Interviewer: An isoleucine with three binder side chains resting against it marks this site. The target is a phage integrase SAM-like domain-containing protein from Aeromonas, possibly just one domain of it.

Target: MNKQTNKRTVQKQKTKHNTVRSVIVDEHSLASAIRQHLEIKKYQYAQTTYDISKRKAEQLIKWIGDKPLTSYRASDIELLVVRFCNKKYKGNTINQYLDILRQVFARAVSDGVIHTSPMDGIKKM

Starting minibinder: MSEEEQIEMLKDENSFDFYQAMVNLYIEALKKGQVERFIRLLKKYYDEEDVKEDVKAFKKELKK

Predicted structure:
């Protein structure tokens, strides 16, 4: 008697466990976090300001790529800065792109996704 | 305060606050008939391709 009841219970438990987890994992990448940052900001700023900031954020994603938030180290950010310097970007321009990263990684620390920001050792230009 | 001093003060703003202030400064320069001077000043501190795209966005908003 208990064997038949246990078999049905186990089948239902296995089915329920498989449905929930996949949705959460997609929010752990840098590009996903940058786009979430933009969505939060669009209600706080004028449309023109949002449009400019979105263009810059999407360009940043093209430059830095997309990896899990936990995989970024200060050296990844330093390499990005070296690329900007090699292309003769002005320091003020570089700082505007770095600020996007500072805010995104700071949110990730606040949300408990990462323990420390890879931006902590990155100085302004 | 001069436009150069205003731009210098903006260097410490987060990127959204920075661009919001830039839109406002562009509008003020337009009212004074000094847009070309303002854009030239921006190009001293920021890369020309970024400034060109930003100016396109300013102009599009003002036509609405």
């Amino acid at each position: 008697m208990n064997k038949q009841t246990n078999k049905r219970t186990v089948q239902k438990q296995k089915t329920k466990h498989n449905t929930v987890r996949s949705v959460i994992v997609d929010e752990h990448s840098l590009a996903s976090a940058i786009r979430q940052h933009l969505e939060i900001k669009k209600y706080q700023y004028a449309q023109t300001t949002y449009d400019i900031s979105k263009r810059k954020a999407e360009q940043l994603i093209k430059w830095i790529g997309d990896k899990p938030l936990t995989s970024y180290r200060a050296s990844d950010i330093e390499l990005l800065v070296v690329r900007f310097c090699n292309k003769k970007y002005k320091g003020n321009t570089i700082n505007q792109y770095l600020d996007i990263l500072r805010q995104v990684f700071a949110r990730a620390v606040s949300d408990g996704v990462i323990h420390t920001s890879p931006m902590d050792g990155i100085k302004k230009m | 305060m001069s436009e150069e001093e205003q731009i210098e003060m903006l260097k410490d703003e987060n990127s959204f606050d920075f661009y919001q202030a830039m839109v406002n400064l562009y509008i003020e320069a337009l009212k004074k008939g000094q847009v070309e001077r303002f854009i030239r000043l921006l190009k001293k501190y920021y890369d020309e391709e970024d400034v060109k795209e930003d100016v396109k966005a300013f102009k599009k908003e003002l036509k609405k």

How do they meet?

Designer: Mainly through binder helices 2 and 4 and the loop before helix 4. The target's isoleucine, I52, lies near its positively charged R55 and K56. Every structure and binding effect here is a model's prediction, not an experimental finding. Each trial makes replacements in the template, the best binder so far.

Interviewer: The first replacement is D50V. Binder D50 forms a salt bridge with target K56 and a hydrogen bond to Y97. How would you describe the impact on binding?

Designer: Negligible, by prediction, so the template stays. Valine only grazes target K56, Y89 and T93. Burying charge carries a cost, which may offset what the aspartate's bonds provide here.

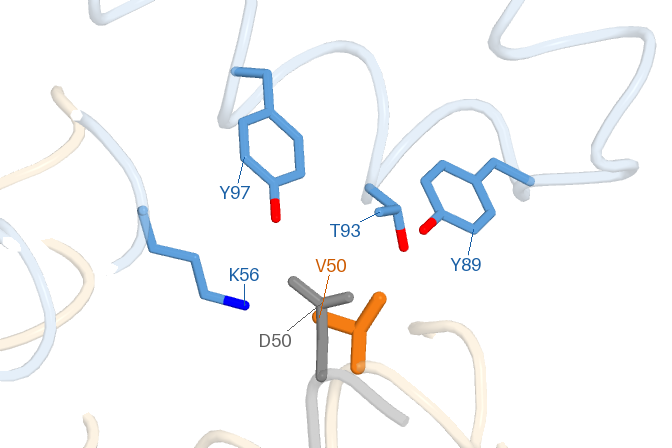
D50V near target K56, Y89, T93 and Y97, with the old side chain gray, the new one orange and target residues blue. Each close-up shows one of several predicted models, with close polar atoms joined by dashes; the description keeps to bonds found in a majority of the models.

Interviewer: Next is Y19T, in helix 2, where tyrosine rests on target I52 and K56. Does the variant bind more tightly or more loosely?

Designer: More tightly in the model, and it becomes the template. Threonine nestles against target T49 and I52, suggesting that a smaller residue fits better.

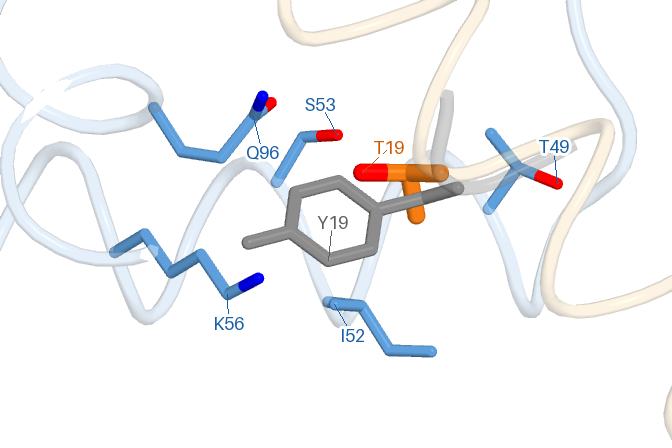
Y19T beside target T49, I52 and K56.

Interviewer: Take S15A, D54G and A57G. Binder S15 hydrogen-bonds to target D99, D54 pairs with R55 and K56, and A57 touches I52. Characterise the effect.

Designer: Very unfavourable: predicted binding suffers badly, and no reliable complex emerges. The glycines remove contacts and may loosen helix 4, though the three effects cannot be separated.

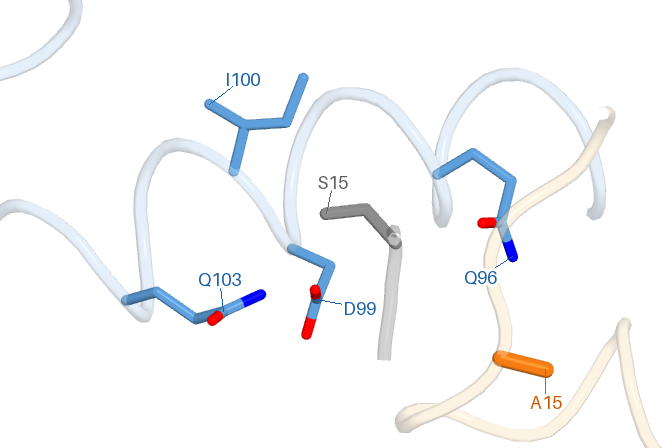
S15A, overlaid on the earlier pose, near target Q96 and D99.

Interviewer: Could D17Y, K43F and D54L cost the binder some grip? D17 hydrogen-bonds to target Y45, K43's backbone to K90, and D54 pairs with R55 and K56.

Designer: Yes, the predicted grip loosens greatly, and the binder's placement is uncertain. Leucine cannot form salt bridges, which is one possible cause.

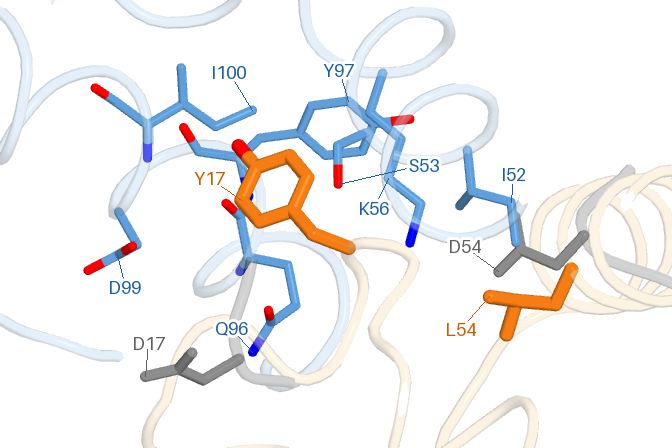
D17Y and D54L, overlaid on the earlier pose, with target I52, K56 and D99.

Interviewer: Do S15A and D50L make the association less stable? Binder S15 bonds to target D99, and D50 to Y97.

Designer: Yes, it is computed to be less stable. Alanine keeps the backbone bond to target D99, and leucine leans on T93. Both lose side-chain hydrogen bonds, and either could matter.

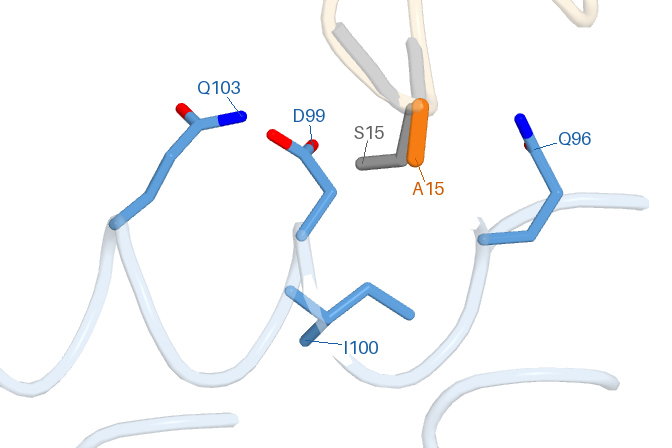
S15A near target Q96, D99 and Q103.

Interviewer: Now D17Y, Y46W and E53D. D17 bonds to target Y45, the loop's Y46 lies on N92, and E53 on R55. What is the impact?

Designer: Strongly negative, the model suggests. D53 gains a salt bridge to target R55, but Y17 hardly reaches Y45 and W46 moves onto Q96. Binder K44 loses its backbone bond to target K90, so the larger ring may disturb the loop.

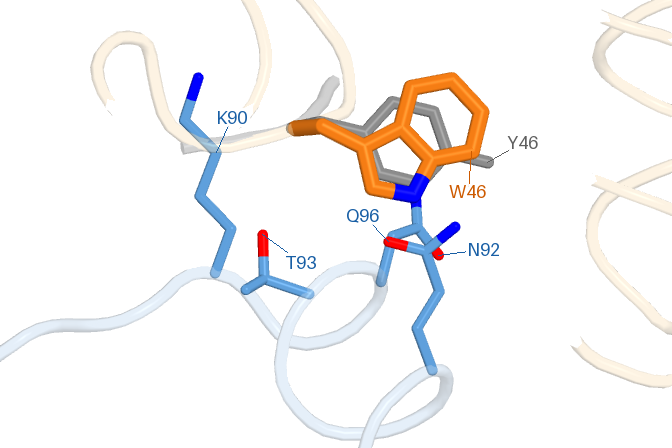
Y46W among target K90, N92, T93 and Q96.

Interviewer: Consider K11T, S15A and F16Y. Binder K11 has no lasting contact, S15 bonds to target D99, and F16 lies against L38, K41, Y45, Y50 and S53. Tighter or looser?

Designer: Tighter, by prediction, and all three enter the template. The new residues themselves touch little, so their contacts do not explain it. Elsewhere, binder D17 pairs with target K41 and Y46 reaches Q96, hinting at a broader adjustment.

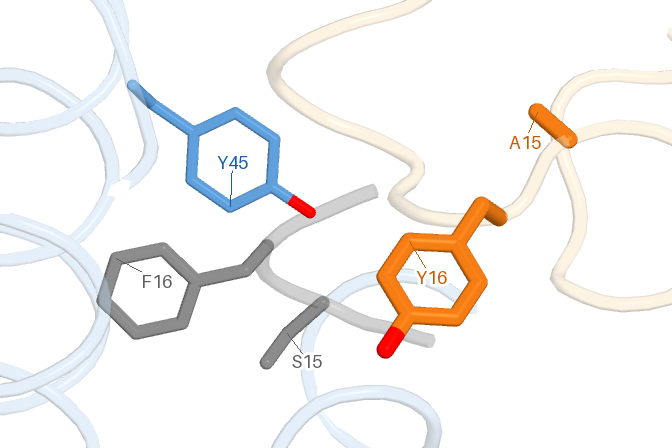
F16Y and S15A with target Y45, the old binder overlaid on the new pose.

Interviewer: Characterise E13L, D50S and D54N. E13 brushes target K124. D50 pairs with R55 and bonds to Y97, while D54 touches I52 and pairs with R55 and K56.

Designer: Very unfavourable in the prediction, and the binder shifts. L13 makes no lasting contact, S50 skims target T93, and N54 hydrogen-bonds to R55. Losing both acids opposite that positive patch is a plausible cause.

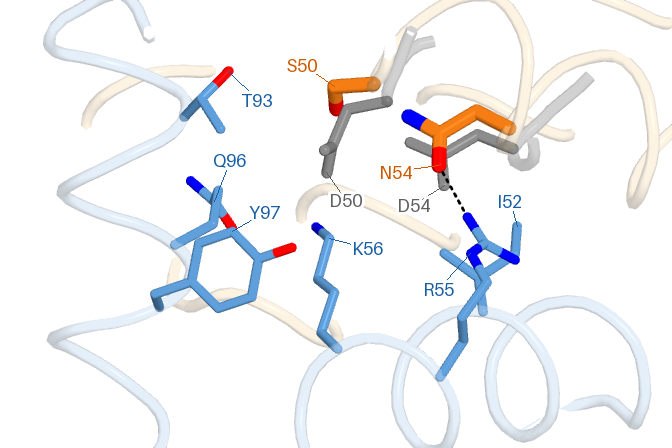
D50S and D54N facing target R55, K56 and Y97.

Interviewer: Could E49D loosen the grip? This helix 4 glutamate has no regular target partner.

Designer: No, the predicted grip stays about the same, and so does the template. Aspartate keeps the charge and likewise finds no partner.

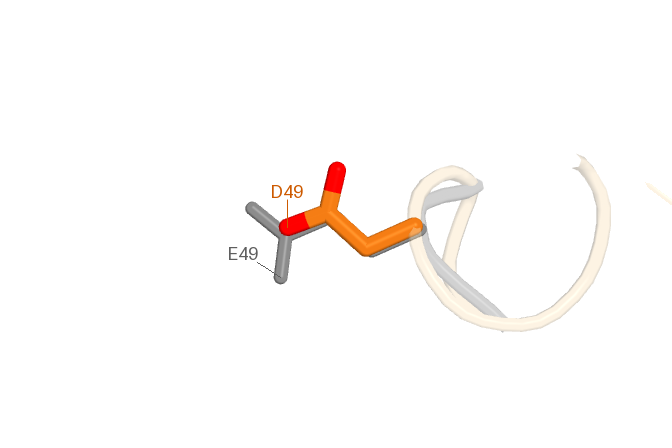
E49D, with no target residue close enough to draw.

Interviewer: Do F18Q, Q20D and E53L destabilise the association? Binder F18 rests on target Q96, Q20 touches Y45 and bonds to T49, and E53 lies on R55.

Designer: No, it is predicted to be more stable, and this becomes the template. Q18 meets target D99, hydrogen-bonding through the backbone, while D20 and L53 keep their predecessors' contacts. Glutamine may suit that polar surface, and leucine the arginine's hydrocarbon stem, but the credit is shared.

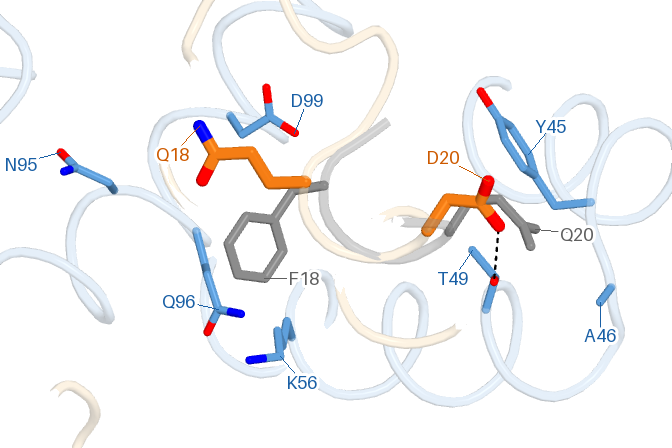
F18Q and Q20D near target Y45, T49, Q96 and D99.

Interviewer: What is the impact of I7L, D20N and L53M? Binder I7 grazes target N92, D20 meets Y45 and T49, and L53 lies on R55.

Designer: Negative, the model says. L7 drifts out of contact, while N20 and M53 keep the same partners. Binder D17 loses its salt bridge to target K41, but no clear cause stands out.

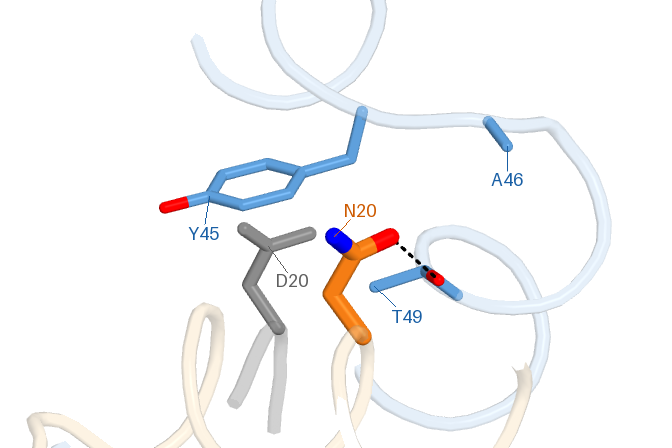
D20N beside target Y45, A46 and T49.

Interviewer: Next come Q18R, D20F and D50E. Q18 meets target D99, D20 bonds to T49, and D50 to R55, K56 and Y97. Tighter or looser?

Designer: Looser, by prediction. R18 pairs with target D99, and E50 keeps its salt bridges while reaching Y89. F20, however, only brushes T49, and its lost hydrogen bond may outweigh those gains.

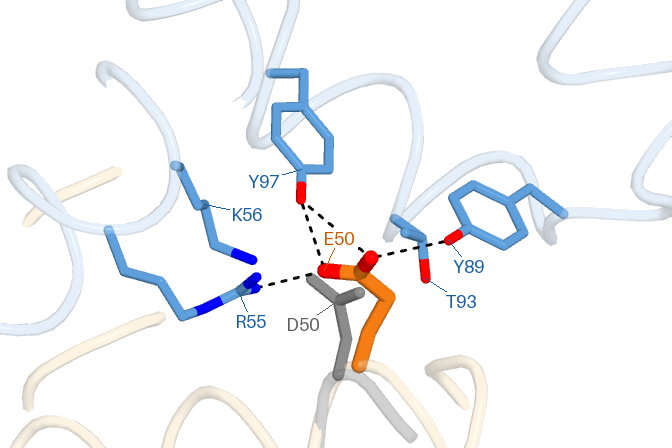
D50E among target R55, K56, Y89 and Y97.

Interviewer: Characterise D50N, L53V and F58Y. Binder D50 pairs with target R55 and K56, L53 lies on R55, and F58 covers T48 and I52.

Designer: Very unfavourable: computed binding falls sharply. V53 and Y58 retain those contacts. N50 bonds to target Y97 but forms no salt bridges, so the missing charge is a suspect.

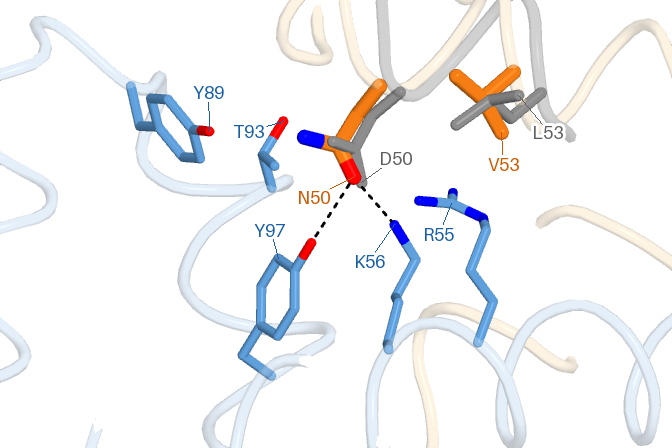
D50N and L53V near target R55, K56 and Y97.

Interviewer: Could K43L with D50N cost some grip? K43's backbone bonds to target K90, and D50 engages R55, K56 and Y97.

Designer: Yes, a great deal in the model, which finds no dependable arrangement. D50N recurs in a large loss, adding to the suspicion, though K43L may contribute.

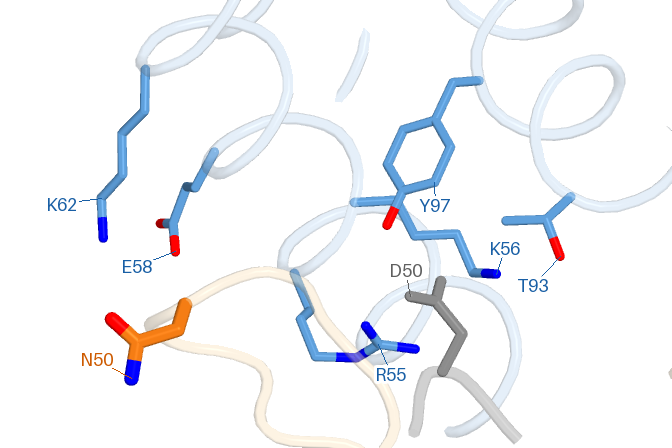
D50N, overlaid on the earlier pose, near target R55, K56 and Y97.

Interviewer: Do V23F and E49D make the association less stable? Binder V23 touches target T48 and T49, while E49 has no partner.

Designer: No, predicted stability rises, and both join the template. F23 lies on target T48, and D49 stays unengaged. E49D alone was neutral on an earlier template, so the ring's broader nonpolar surface is the likelier cause.

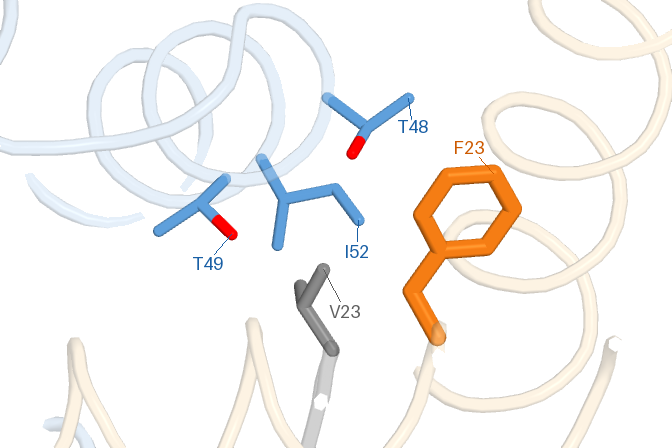
V23F beside target T48, T49 and I52.

Interviewer: How would you describe D50L with D54F? Binder D50 bonds to target R55 and Y97. D54 touches I52 and pairs with R55 and K56.

Designer: Strongly negative, by prediction. L50 lies against target K56, T93 and Q96, and F54 against I52. Nonpolar contact apparently cannot make up for leaving the positive patch without these acids.

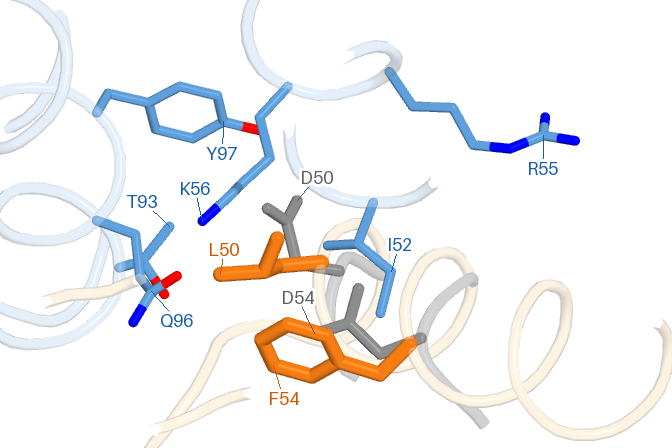
D50L and D54F facing target I52, R55 and K56.

Interviewer: In the loop, take Y46N and D47W. Y46 rests on target N92 and Q96, and D47 touches T93 and bonds to it through the backbone. Tighter or looser?

Designer: Much looser in the model, with no trustworthy placement. Removing one ring and adding a bulkier one next door may spoil the loop's fit.

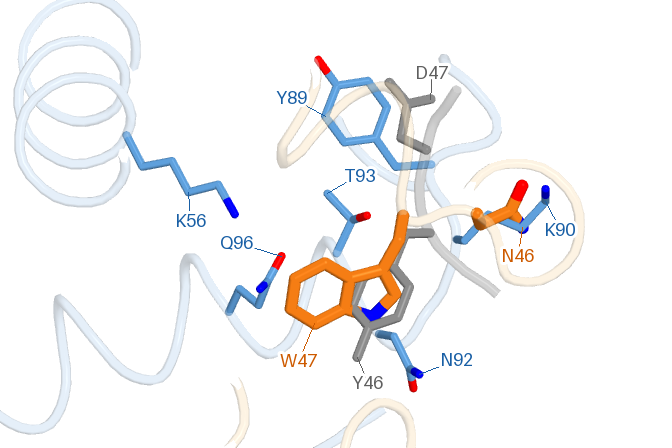
Y46N and D47W, overlaid on the earlier pose, near target N92, T93 and Q96.

Interviewer: Characterise K56E, at the binder's own K56, which has no lasting target contact.

Designer: Unfavourable: predicted binding suffers. Glutamate finds no partner either, so contacts offer no explanation. Extra negative charge might unsettle the already acidic helix 4.

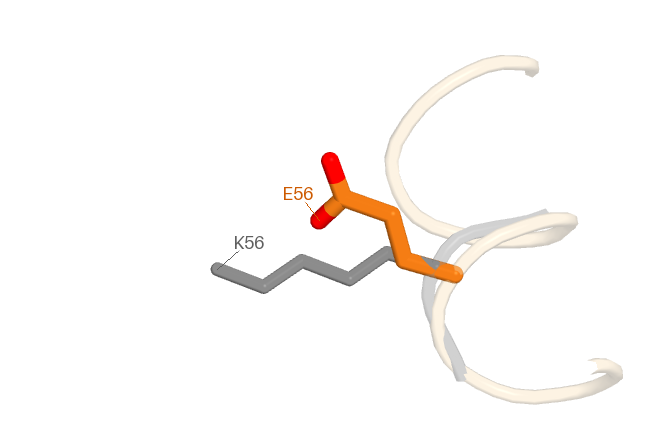
Binder K56E, with no target residue close enough to draw.

Interviewer: Could T19S and A57V cost some grip? Binder T19 touches target T49 and I52, and A57 touches I52.

Designer: No, the predicted grip tightens, and both are kept. S19 hydrogen-bonds to target T49, while V57 spans T48 and I52. Serine may leave room that valine fills, though neither is tested alone.

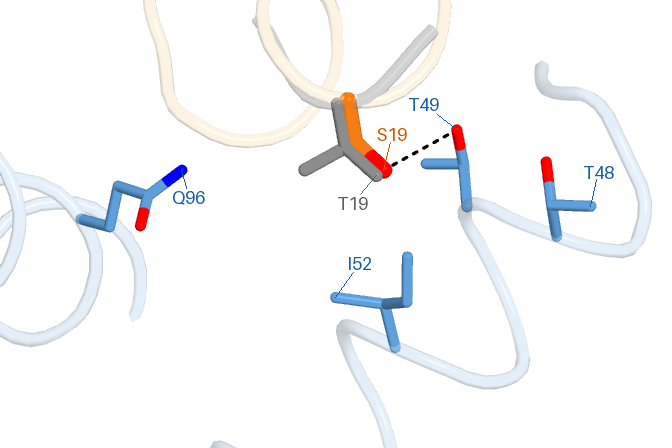
T19S and A57V around target T48, T49 and I52.

Interviewer: Which design is best overall?

Designer: That one, predicted to bind far better than the start, with a confidently modelled interface. It carries K11T, S15A, F16Y, F18Q, Y19S, Q20D, V23F, E49D, E53L and A57V.

Final binder: MSEEEQIEMLTDENAYDQSDAMFNLYIEALKKGQVERFIRLLKKYYDEDDVKLDVKVFKKELKK

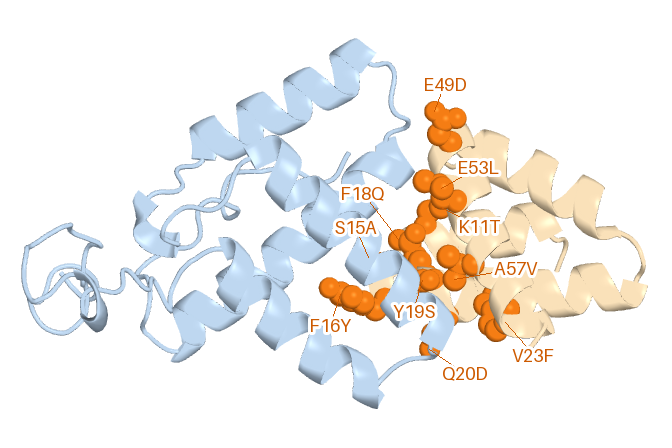
The final complex, target pale blue and binder pale orange, with side chains that differ from the start as orange spheres.

Interviewer: What does this target want from a binder?

Designer: The predictions favor nonpolar cover for target T48 and I52, from binder F23, V57 and F58, beside small polar residues at 19 and 20 that bond to target T49. They favor aspartates at binder 50 and 54, facing target R55 and K56, with leucine at 53 along the arginine. Binder Y16 lies across target H37, K41 and Y45, Q18 bonds to Q96, and the loop's Y46 and D47 hold N92 and T93.

They argue against removing those helix 4 acids, although valine at 50 is tolerated in the starting design. Glycines in that helix, tryptophan in the loop, bulk at binder 19 or 20, and glutamate at binder 56 also look unwise. Most of these preferences come from combined replacements, so they are firmer for each patch than for any single residue.